The target is the SciE protein of Salmonella enterica I.

Target sequence: MKKTDTLPATLSALLQEYSIAEGIQMAEQQVRENPAKALCRHSLFQLLCVAGDWSRALHQLQLCARMEANYTQEARLYRELVRCEMFRHTVFSG

Starting antibody Fv, with its heavy chain (HC) and light chain (LC) each numbered sequentially: VH: QVQLVQSGAEVKKPGSSVKVSCKASGDSIRDLDISWVRQAPGQGLEWMGGITPVLGKANYAPKFQDTVTITADKSTNTVYMEMRSLRSEDTAVYYCASLSPTESDGELYVPWGQGTLVTVSS VL: QSALTQPASVSGSPGQSITISCTGTSSDIGDGNIISWYQQHPGKAPKLMIFDLKPFLSGVSNRFSGSKSGNTASLTISGLQVEDEADYYCSSEADDKPTAVFGGGTKLTVL

The two are predicted to dock like this:
């Protein structure tokens, strides 16, 4: 129980102790416990980006932007990046 | 997978009110934004308003600002749309929907309710 | 009324490509707006085909594509099939709050 309420402060610190999959599970738990806290969702967003789960990452970042205006520009930039990546995948993969 | 199940059809008189429910099955609605969209017979889609249930914050199209109230009950995974001062031109199918994708079982989808016919006549 | 203008109807033959336009103001079609396209067959609820200009969702054919130029968004359907005959609606949603607007709809006829 000694680490149930603590997610490491940085991605680097988290990767020293946990896999990406474990980090995502921990961040998901923090979001369940704090559903209106944008910082929790932003941490999940970052881990989903590392995992390459662009669709879930976009969804979490859009929720952040709806919760706090300071995430709006980051969300717009990420949408542009996702559009470019999905278009590239569709053209070259399929 | 989340489904949105709406309450049944209603027949109302002019001047009365209607309250339509939209229940999310499966996971909590706290990760969804729920909109209400209506469609009069032979007409197009019209956005009425939406709610972010985790924030309890609703937004409305200007046309509906004074007659529509959208609320969420997180304990029952249900969103409500109440429309007051009904007129015959409010006869329509009323949909609840998430207009943004959501995730269930590794797939993204956009749940729409089955629609609720509200008929307003004398 | 509707802030997004679509043609009332378009038509095409099987195998052809068609494009449906959706025009609004810069505040409706700008960078802070999520542009989507819905298909509706008679008696059915609308189905999302394009989210944020891309066929983002599983179960949607890659024959459907979206684009935007200036204040006009476009839906293109390539390799037109008879089952594509339906009503099509564009929508614009603000990215920072749940507000949206729909276009007036376009009836696609496949001849």
């Amino acid at each position: 129980m000694k680490k149930t309420d603590t997610l490491p402060a940085t991605l680097s610190a988290l990767l020293q102790e946990y896999s990406i999959a474990e980090g995502i599970q921990m961040a998901e738990q923090q979001v369940r416990e704090n559903p209106a806290k944008a910082l929790c969702r932003h941490s999940l967003f970052q881990l989903l980006c590392v995992a390459g789960d662009w669709s879930r990452a976009l969804h979490q970042l859009q929720l952040c932007a709806r919760m706090e205006a300071n995430y709006t520009q980051e969300a717009r930039l990420y949408r542009e990046l996702v559009r470019c990546e999905m278009f590239r995948h569709t053209v070259f993969s399929g | 997978q989340v489904q949105l199940v709406q309450s049944g059809a209603e027949v109302k008189k002019p001047g009365s009110s209607v309250k339509v429910s939209c229940k999310a099955s499966g996971d909590s609605i706290r990760d969804l934004d729920i909109s209400w969209v209506r469609q009069a017979p032979g007409q197009g889609l019209e956005w009425m308003g939406g709610i972010t249930p985790v924030l309890g914050k609703a937004n409305y199209a200007p046309k509906f600002q004074d007659t529509v109230t959208i609320t969420a009950d997180k304990s029952t995974n249900t969103v409500y749309m109440e429309m007051r001062s009904l007129r015959s031109e409010d006869t329509a199918v009323y949909y609840c929907a998430s207009l943004s994708p959501t995730e269930s079982d590794g797939e993204l989808y956009v749940p729409w309710g089955q629609g609720t016919l509200v008929t307003v006549s004398s | 009324q509707s802030a997004l203008t679509q043609p009332a109807s378009v038509s095409g033959s099987p195998g052809q490509s068609i494009t449906i336009s959706c025009t609004g103001t810069s505040s409706d079609i700008g960078d802070g707006n999520i542009i989507s396209w819905y298909q509706q067959h008679p008696g059915k609820a609308p189905k999302l085909m394009i989210f944020d200009l891309k066929p983002f969702l599983s179960g949607v054919s890659n024959r459907f594509s979206g684009s935007k130029s200036g204040n006009t968004a476009s839906l293109t359907i390539s390799g037109l099939q008879v089952e594509d005959e339906a009503d099509y609606y564009c929508s614009s949603e603000a990215d920072d709050k749940p507000t949206a607007v729909f276009g007036g709809g376009t009836k696609l006829t496949v001849l």

Every structure and outcome here reflects a computed view of the interface, and none was measured in a laboratory.

The first step was HC R30→N, in CDR-H1, where the arginine lay against target P35 and hydrogen-bonded to the backbone of target R32. The swap was predicted to strengthen binding, and this design became the current lead. Asparagine kept the P35 contact and made a backbone hydrogen bond to target R41, while LC I34 met target R79. Removing a positive charge near the target's arginines probably helped.

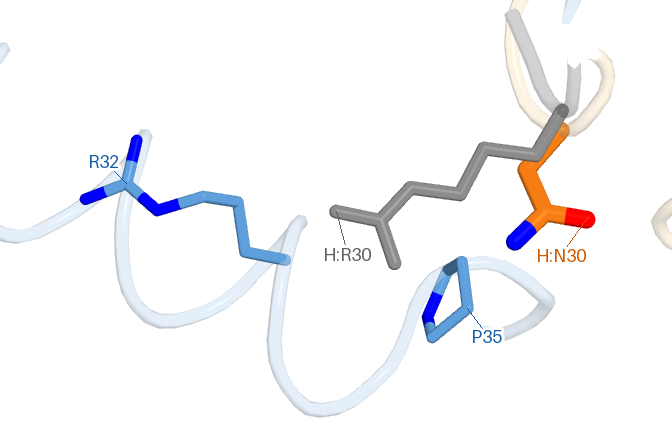
HC R30→N beside target R32 and P35, with the old side chain gray, the new one orange and target residues blue. Each close-up shows one of several predicted models, with close polar atoms joined by dashes; a bond that most other predictions lack is treated as absent in the text.

Step 2 tried LC D52→W + K54→Y in CDR-L2. The aspartate formed salt bridges with target R79 and R83, while the lysine touched R83 and hydrogen-bonded to the R79 backbone. Predicted affinity was about the same, so neither swap was kept. Tryptophan rested on R79, and tyrosine covered target V82, R83 and M86. Added packing may have offset the lost polar bonds.

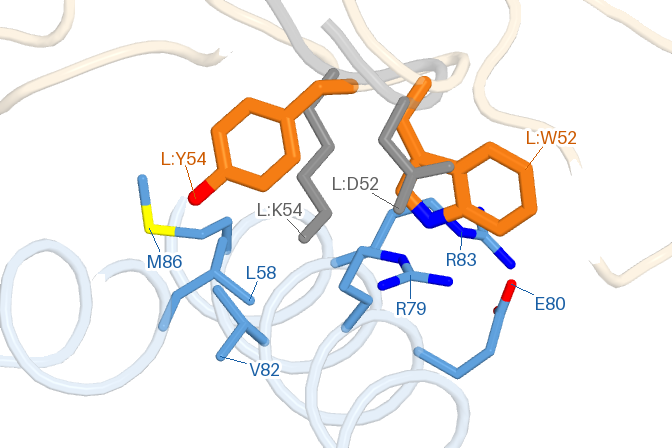
LC D52→W + K54→Y with target R79, V82, R83 and M86.

Step 3, HC N30→D, replaced the asparagine that contacted target P35 and R41. The swap was expected to leave affinity essentially unchanged, and asparagine stayed. Aspartate only grazed those residues. Its similar showing suggests that losing the arginine mattered more than any particular bond the replacement made.

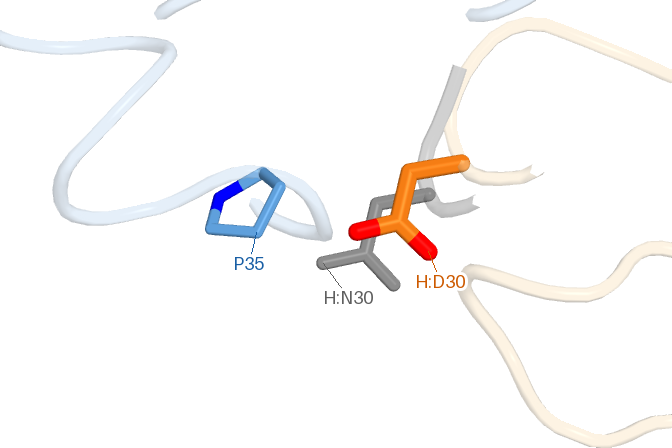
HC N30→D next to target P35.

Step 4 combined HC S100→T + LC G32→Y. The CDR-H3 serine hydrogen-bonded to target R66, and the CDR-L1 glycine hardly reached target R76. The variant was a better predicted binder and took over as the current lead. Threonine kept the hydrogen bond and added contact with target Q62, tyrosine leaned on R76, and HC T102 met target H59. Both larger side chains plausibly improved packing, but this step could not separate their contributions.

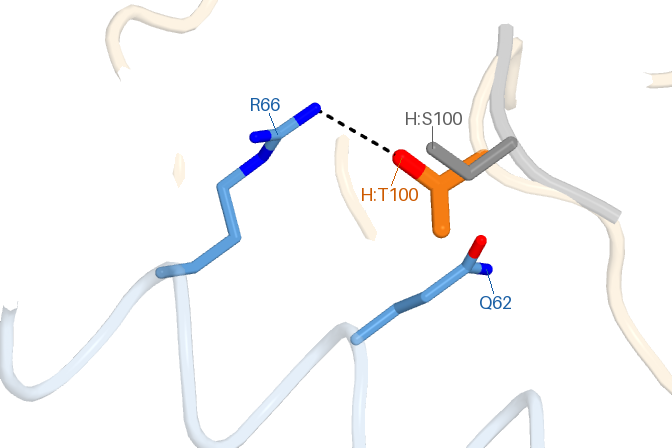
HC S100→T with target Q62 and R66.

In step 5, HC V110→S changed a CDR-H3 residue that had no lasting contact with the target. Predicted affinity held level, and the swap was set aside. Serine made no steady contact either, which may explain the tolerance. Elsewhere, HC V54 reached target M67, while HC P101 and T102 lost their contacts with target H59.

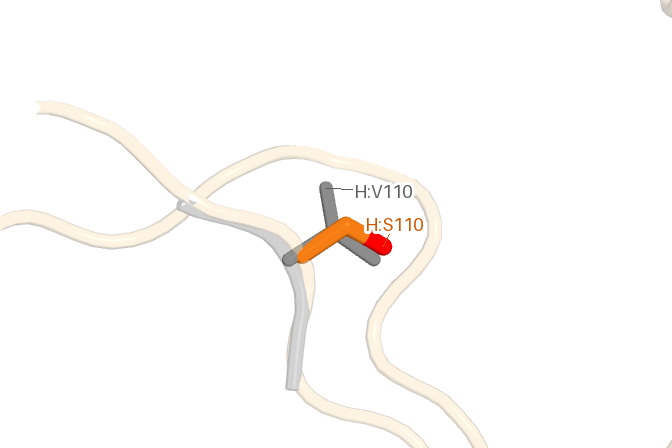
HC V110→S, with no target residue close enough to be shown.

Step 6 was HC L55→I, at a CDR-H2 leucine resting against target M67. This swap was expected to enhance affinity and joined the current lead. Isoleucine still touched M67, now alongside HC V54, although LC K54 lost contact with target R83. The differently branched side chain may have fitted the methionine more snugly. The V54 contact alone was an unlikely explanation, since it had appeared in step 5 without a net benefit.

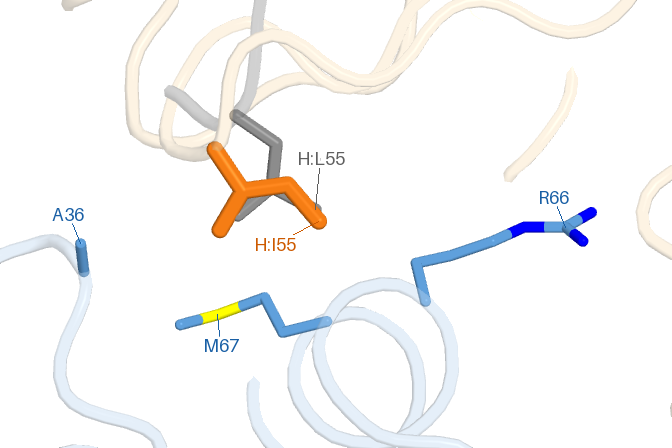
HC L55→I among target A36, R66 and M67.

Step 7, LC Y32→G, removed the ring that lay on target R76. The variant was a comparable predicted binder, and the current lead retained tyrosine. Glycine scarcely touched R76, and HC E103 sat close to the like-charged target D53. The ring thus seemed dispensable, pointing to HC T100 as the likelier source of the gain in step 4.

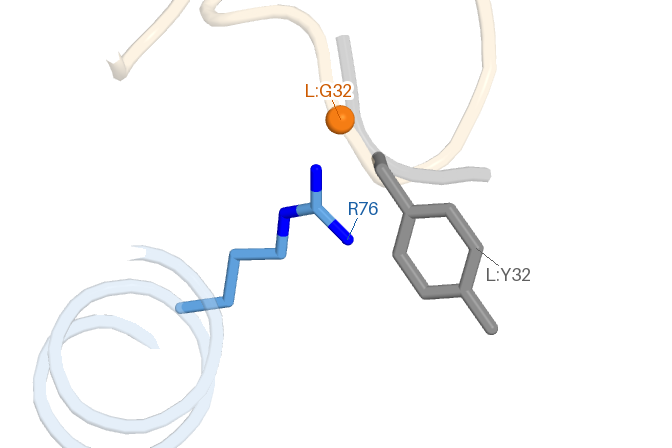
LC Y32→G beside target R76.

Step 8 made the swap HC D31→N in CDR-H1. The aspartate had a salt bridge with target R41 and a backbone hydrogen bond to target H59. Predicted affinity was higher, making this the current lead. Asparagine hydrogen-bonded to R41 and preserved the H59 bond. LC K54 regained target R83, while HC E103 lay near target D53. The contacts did not clearly explain the gain, though a neutral amide may cost less to strip of water than a carboxylate.

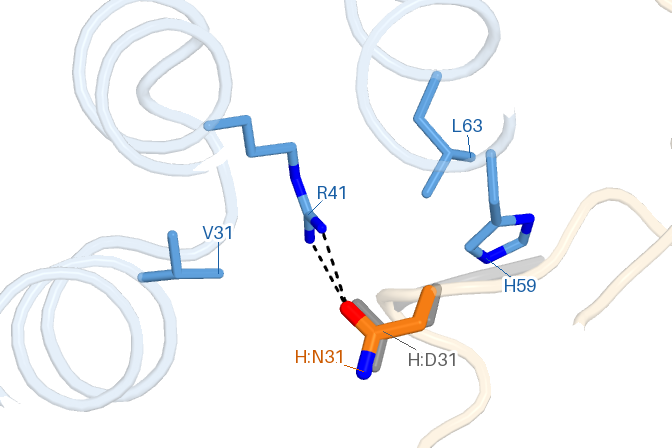
HC D31→N with target V31, R41, H59 and L63.

Step 9 paired HC D33→E + E107→L. The CDR-H1 aspartate formed a salt bridge with target R66, and the CDR-H3 glutamate just brushed target S55. Together they were predicted to have little effect on binding and were not adopted. HC E33 kept the bridge and reached target L63, HC I55 touched R66, and the leucine found no steady partner. HC T100 lost target Q62, and HC E103 and G106 lost S55, so gains and losses may have cancelled.

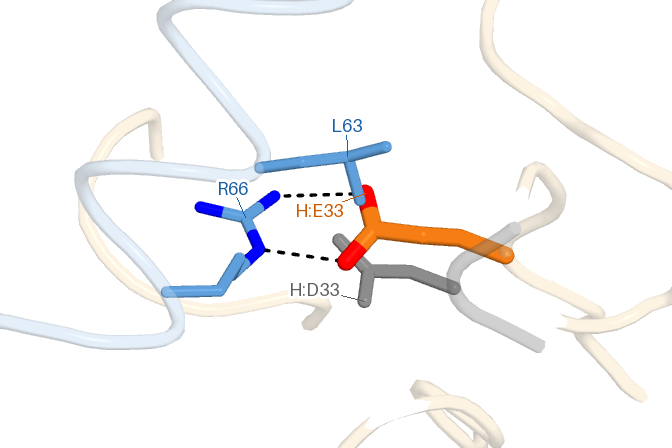
HC D33→E with target L63 and R66.

Step 10 tested LC E93→Q, at a CDR-L3 glutamate that also formed a salt bridge with target R66. The swap was predicted to weaken binding, so glutamate remained. Glutamine made no stable target contact, and the backbone bond from HC G106 to target S55 disappeared. Because the two side chains are nearly the same shape, the charge was probably what mattered here.

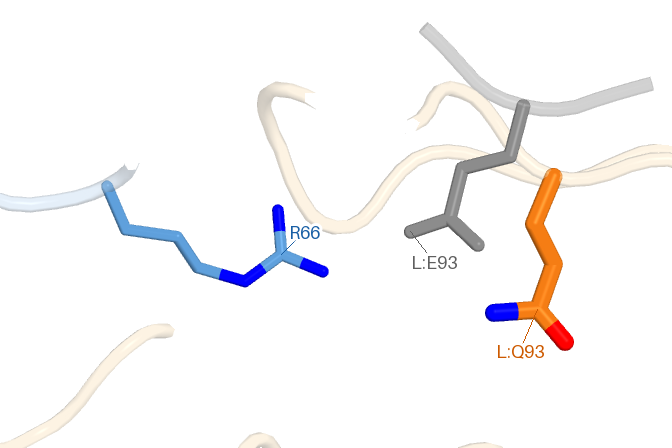
LC E93→Q next to target R66.

In step 11, HC L108→P replaced a CDR-H3 leucine lying against target S55. The result was a poorer predicted binder and was discarded. Proline still touched S55, and HC E103 gained a salt bridge with target R56, but HC T100 lost target Q62 while HC E103 and G106 lost S55. The same losses had been tolerated in step 9, so proline's constraint on the loop backbone may have added a cost of its own.

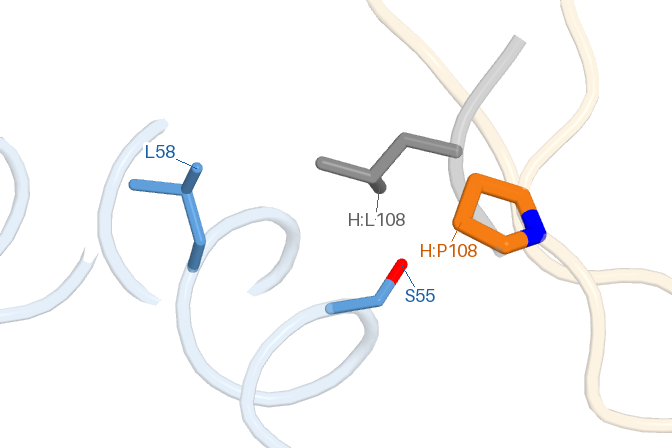
HC L108→P with target S55 and L58.

Step 12 was LC D31→G, at a CDR-L1 aspartate with no persistent target contact in the current lead. No appreciable change in affinity was predicted, and aspartate was left in place. Glycine likewise had no partner, though HC T100 recovered its hydrogen bond to target R66. An unpaired acid apparently contributed little.

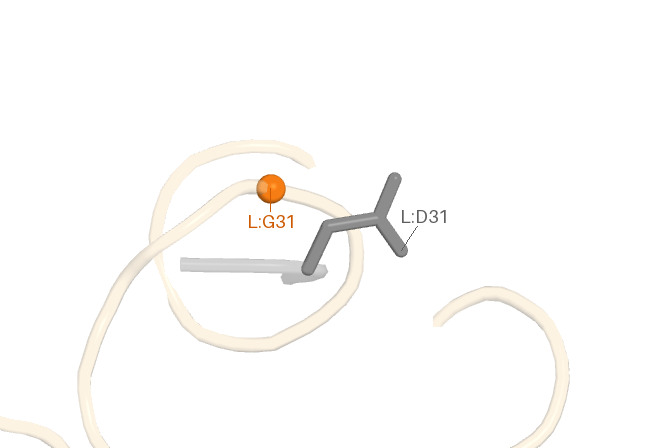
LC D31→G, with no target residue near enough to be drawn.

Step 13, HC I55→R, returned to the isoleucine on target M67. Predicted affinity was far lower, and isoleucine stayed. Arginine still touched M67 and even added hydrogen bonds to the backbones of target R66 and M67. Those bonds probably could not repay the cost of placing a positive charge on a hydrophobic spot beside R66, where leucine and isoleucine had both fared better.

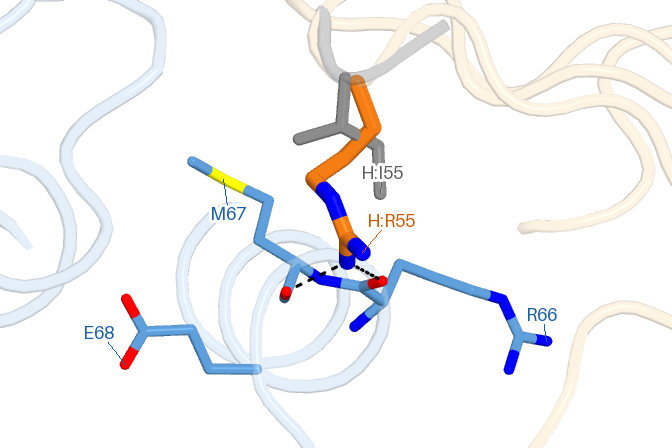
HC I55→R with target R66, M67 and E68.

Step 14 introduced LC D95→W in CDR-L3. The aspartate formed salt bridges with target R76 and R79 and a backbone hydrogen bond to target R66. The swap was expected to reduce affinity and was rejected. Tryptophan kept the backbone bond and spread across target L58, Q62, A75 and R79. LC D31 and Y32 gained backbone bonds to R79, LC I34 lost it, and the CDR-H3 contacts with target S55 shifted. The broader packing seemed a poor exchange for the salt bridges.

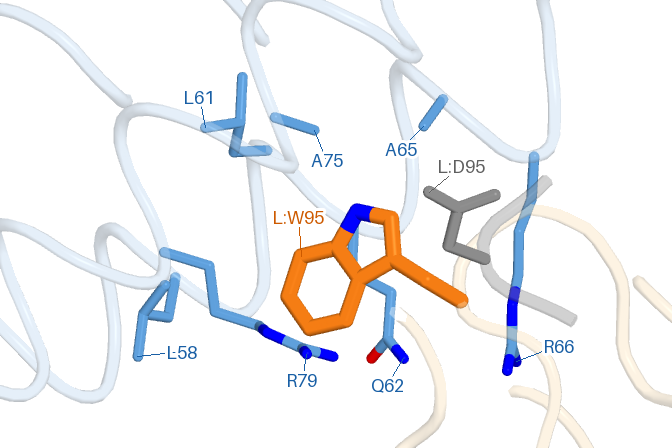
LC D95→W among target L58, Q62, A75 and R79.

Step 15, HC L32→V, shortened a CDR-H1 leucine that made only glancing contact with target L63. Predicted affinity was lower, leaving the current lead unchanged. Valine had no steady target contact, and again HC T100 lost target Q62 while HC E103 and G106 lost target S55. The leucine may have supported the neighbouring loops, although the contacts alone did not establish this.

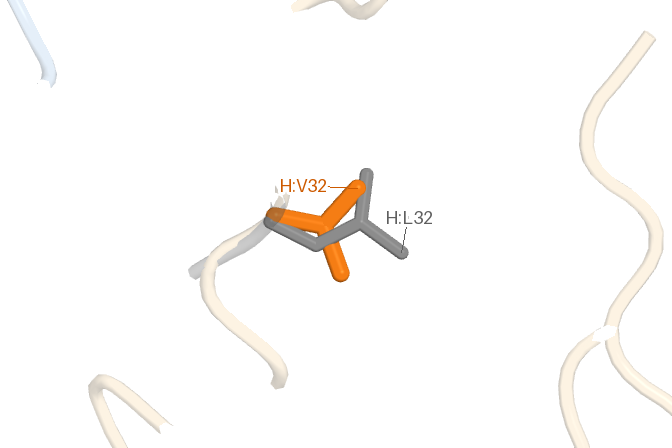
HC L32→V, with no target residue within drawing range.

The best design overall came from step 8 and carried HC R30→N + D31→N + L55→I + S100→T, together with LC G32→Y. It was a far better predicted binder than the starting antibody, and its interface was modelled with confidence.

Final sequence: VH: QVQLVQSGAEVKKPGSSVKVSCKASGDSINNLDISWVRQAPGQGLEWMGGITPVIGKANYAPKFQDTVTITADKSTNTVYMEMRSLRSEDTAVYYCASLTPTESDGELYVPWGQGTLVTVSS VL: QSALTQPASVSGSPGQSITISCTGTSSDIGDYNIISWYQQHPGKAPKLMIFDLKPFLSGVSNRFSGSKSGNTASLTISGLQVEDEADYYCSSEADDKPTAVFGGGTKLTVL

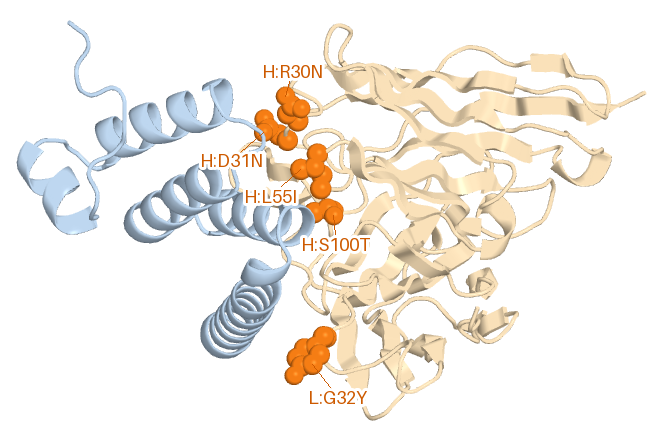
The whole final complex, with the target pale blue, the binder pale orange and side chains that differ from the start as orange spheres.

For this arginine-rich, largely helical site, the predictions favor acids where they form well-placed salt bridges: LC E93 with target R66, and LC D95 with target R76 and R79. HC 33 also met R66 with either aspartate or glutamate. Not every bridge was needed, since HC 31 did better with asparagine against target R41, and an aromatic pair was tolerated at LC 52 and 54 near target R83.

Elsewhere, the predictions favor a small polar residue at HC 30 near target P35, isoleucine at HC 55 against target M67, and probably threonine at HC 100 beside target Q62. Leucine is preferred at HC 32 and 108, while LC 31, LC 32 and HC 110 appear more forgiving. The changes to avoid are arginine at HC 30 and especially HC 55, proline at HC 108, shortening HC L32, and giving up the CDR-L3 acids, even for a side chain that touches more of the target.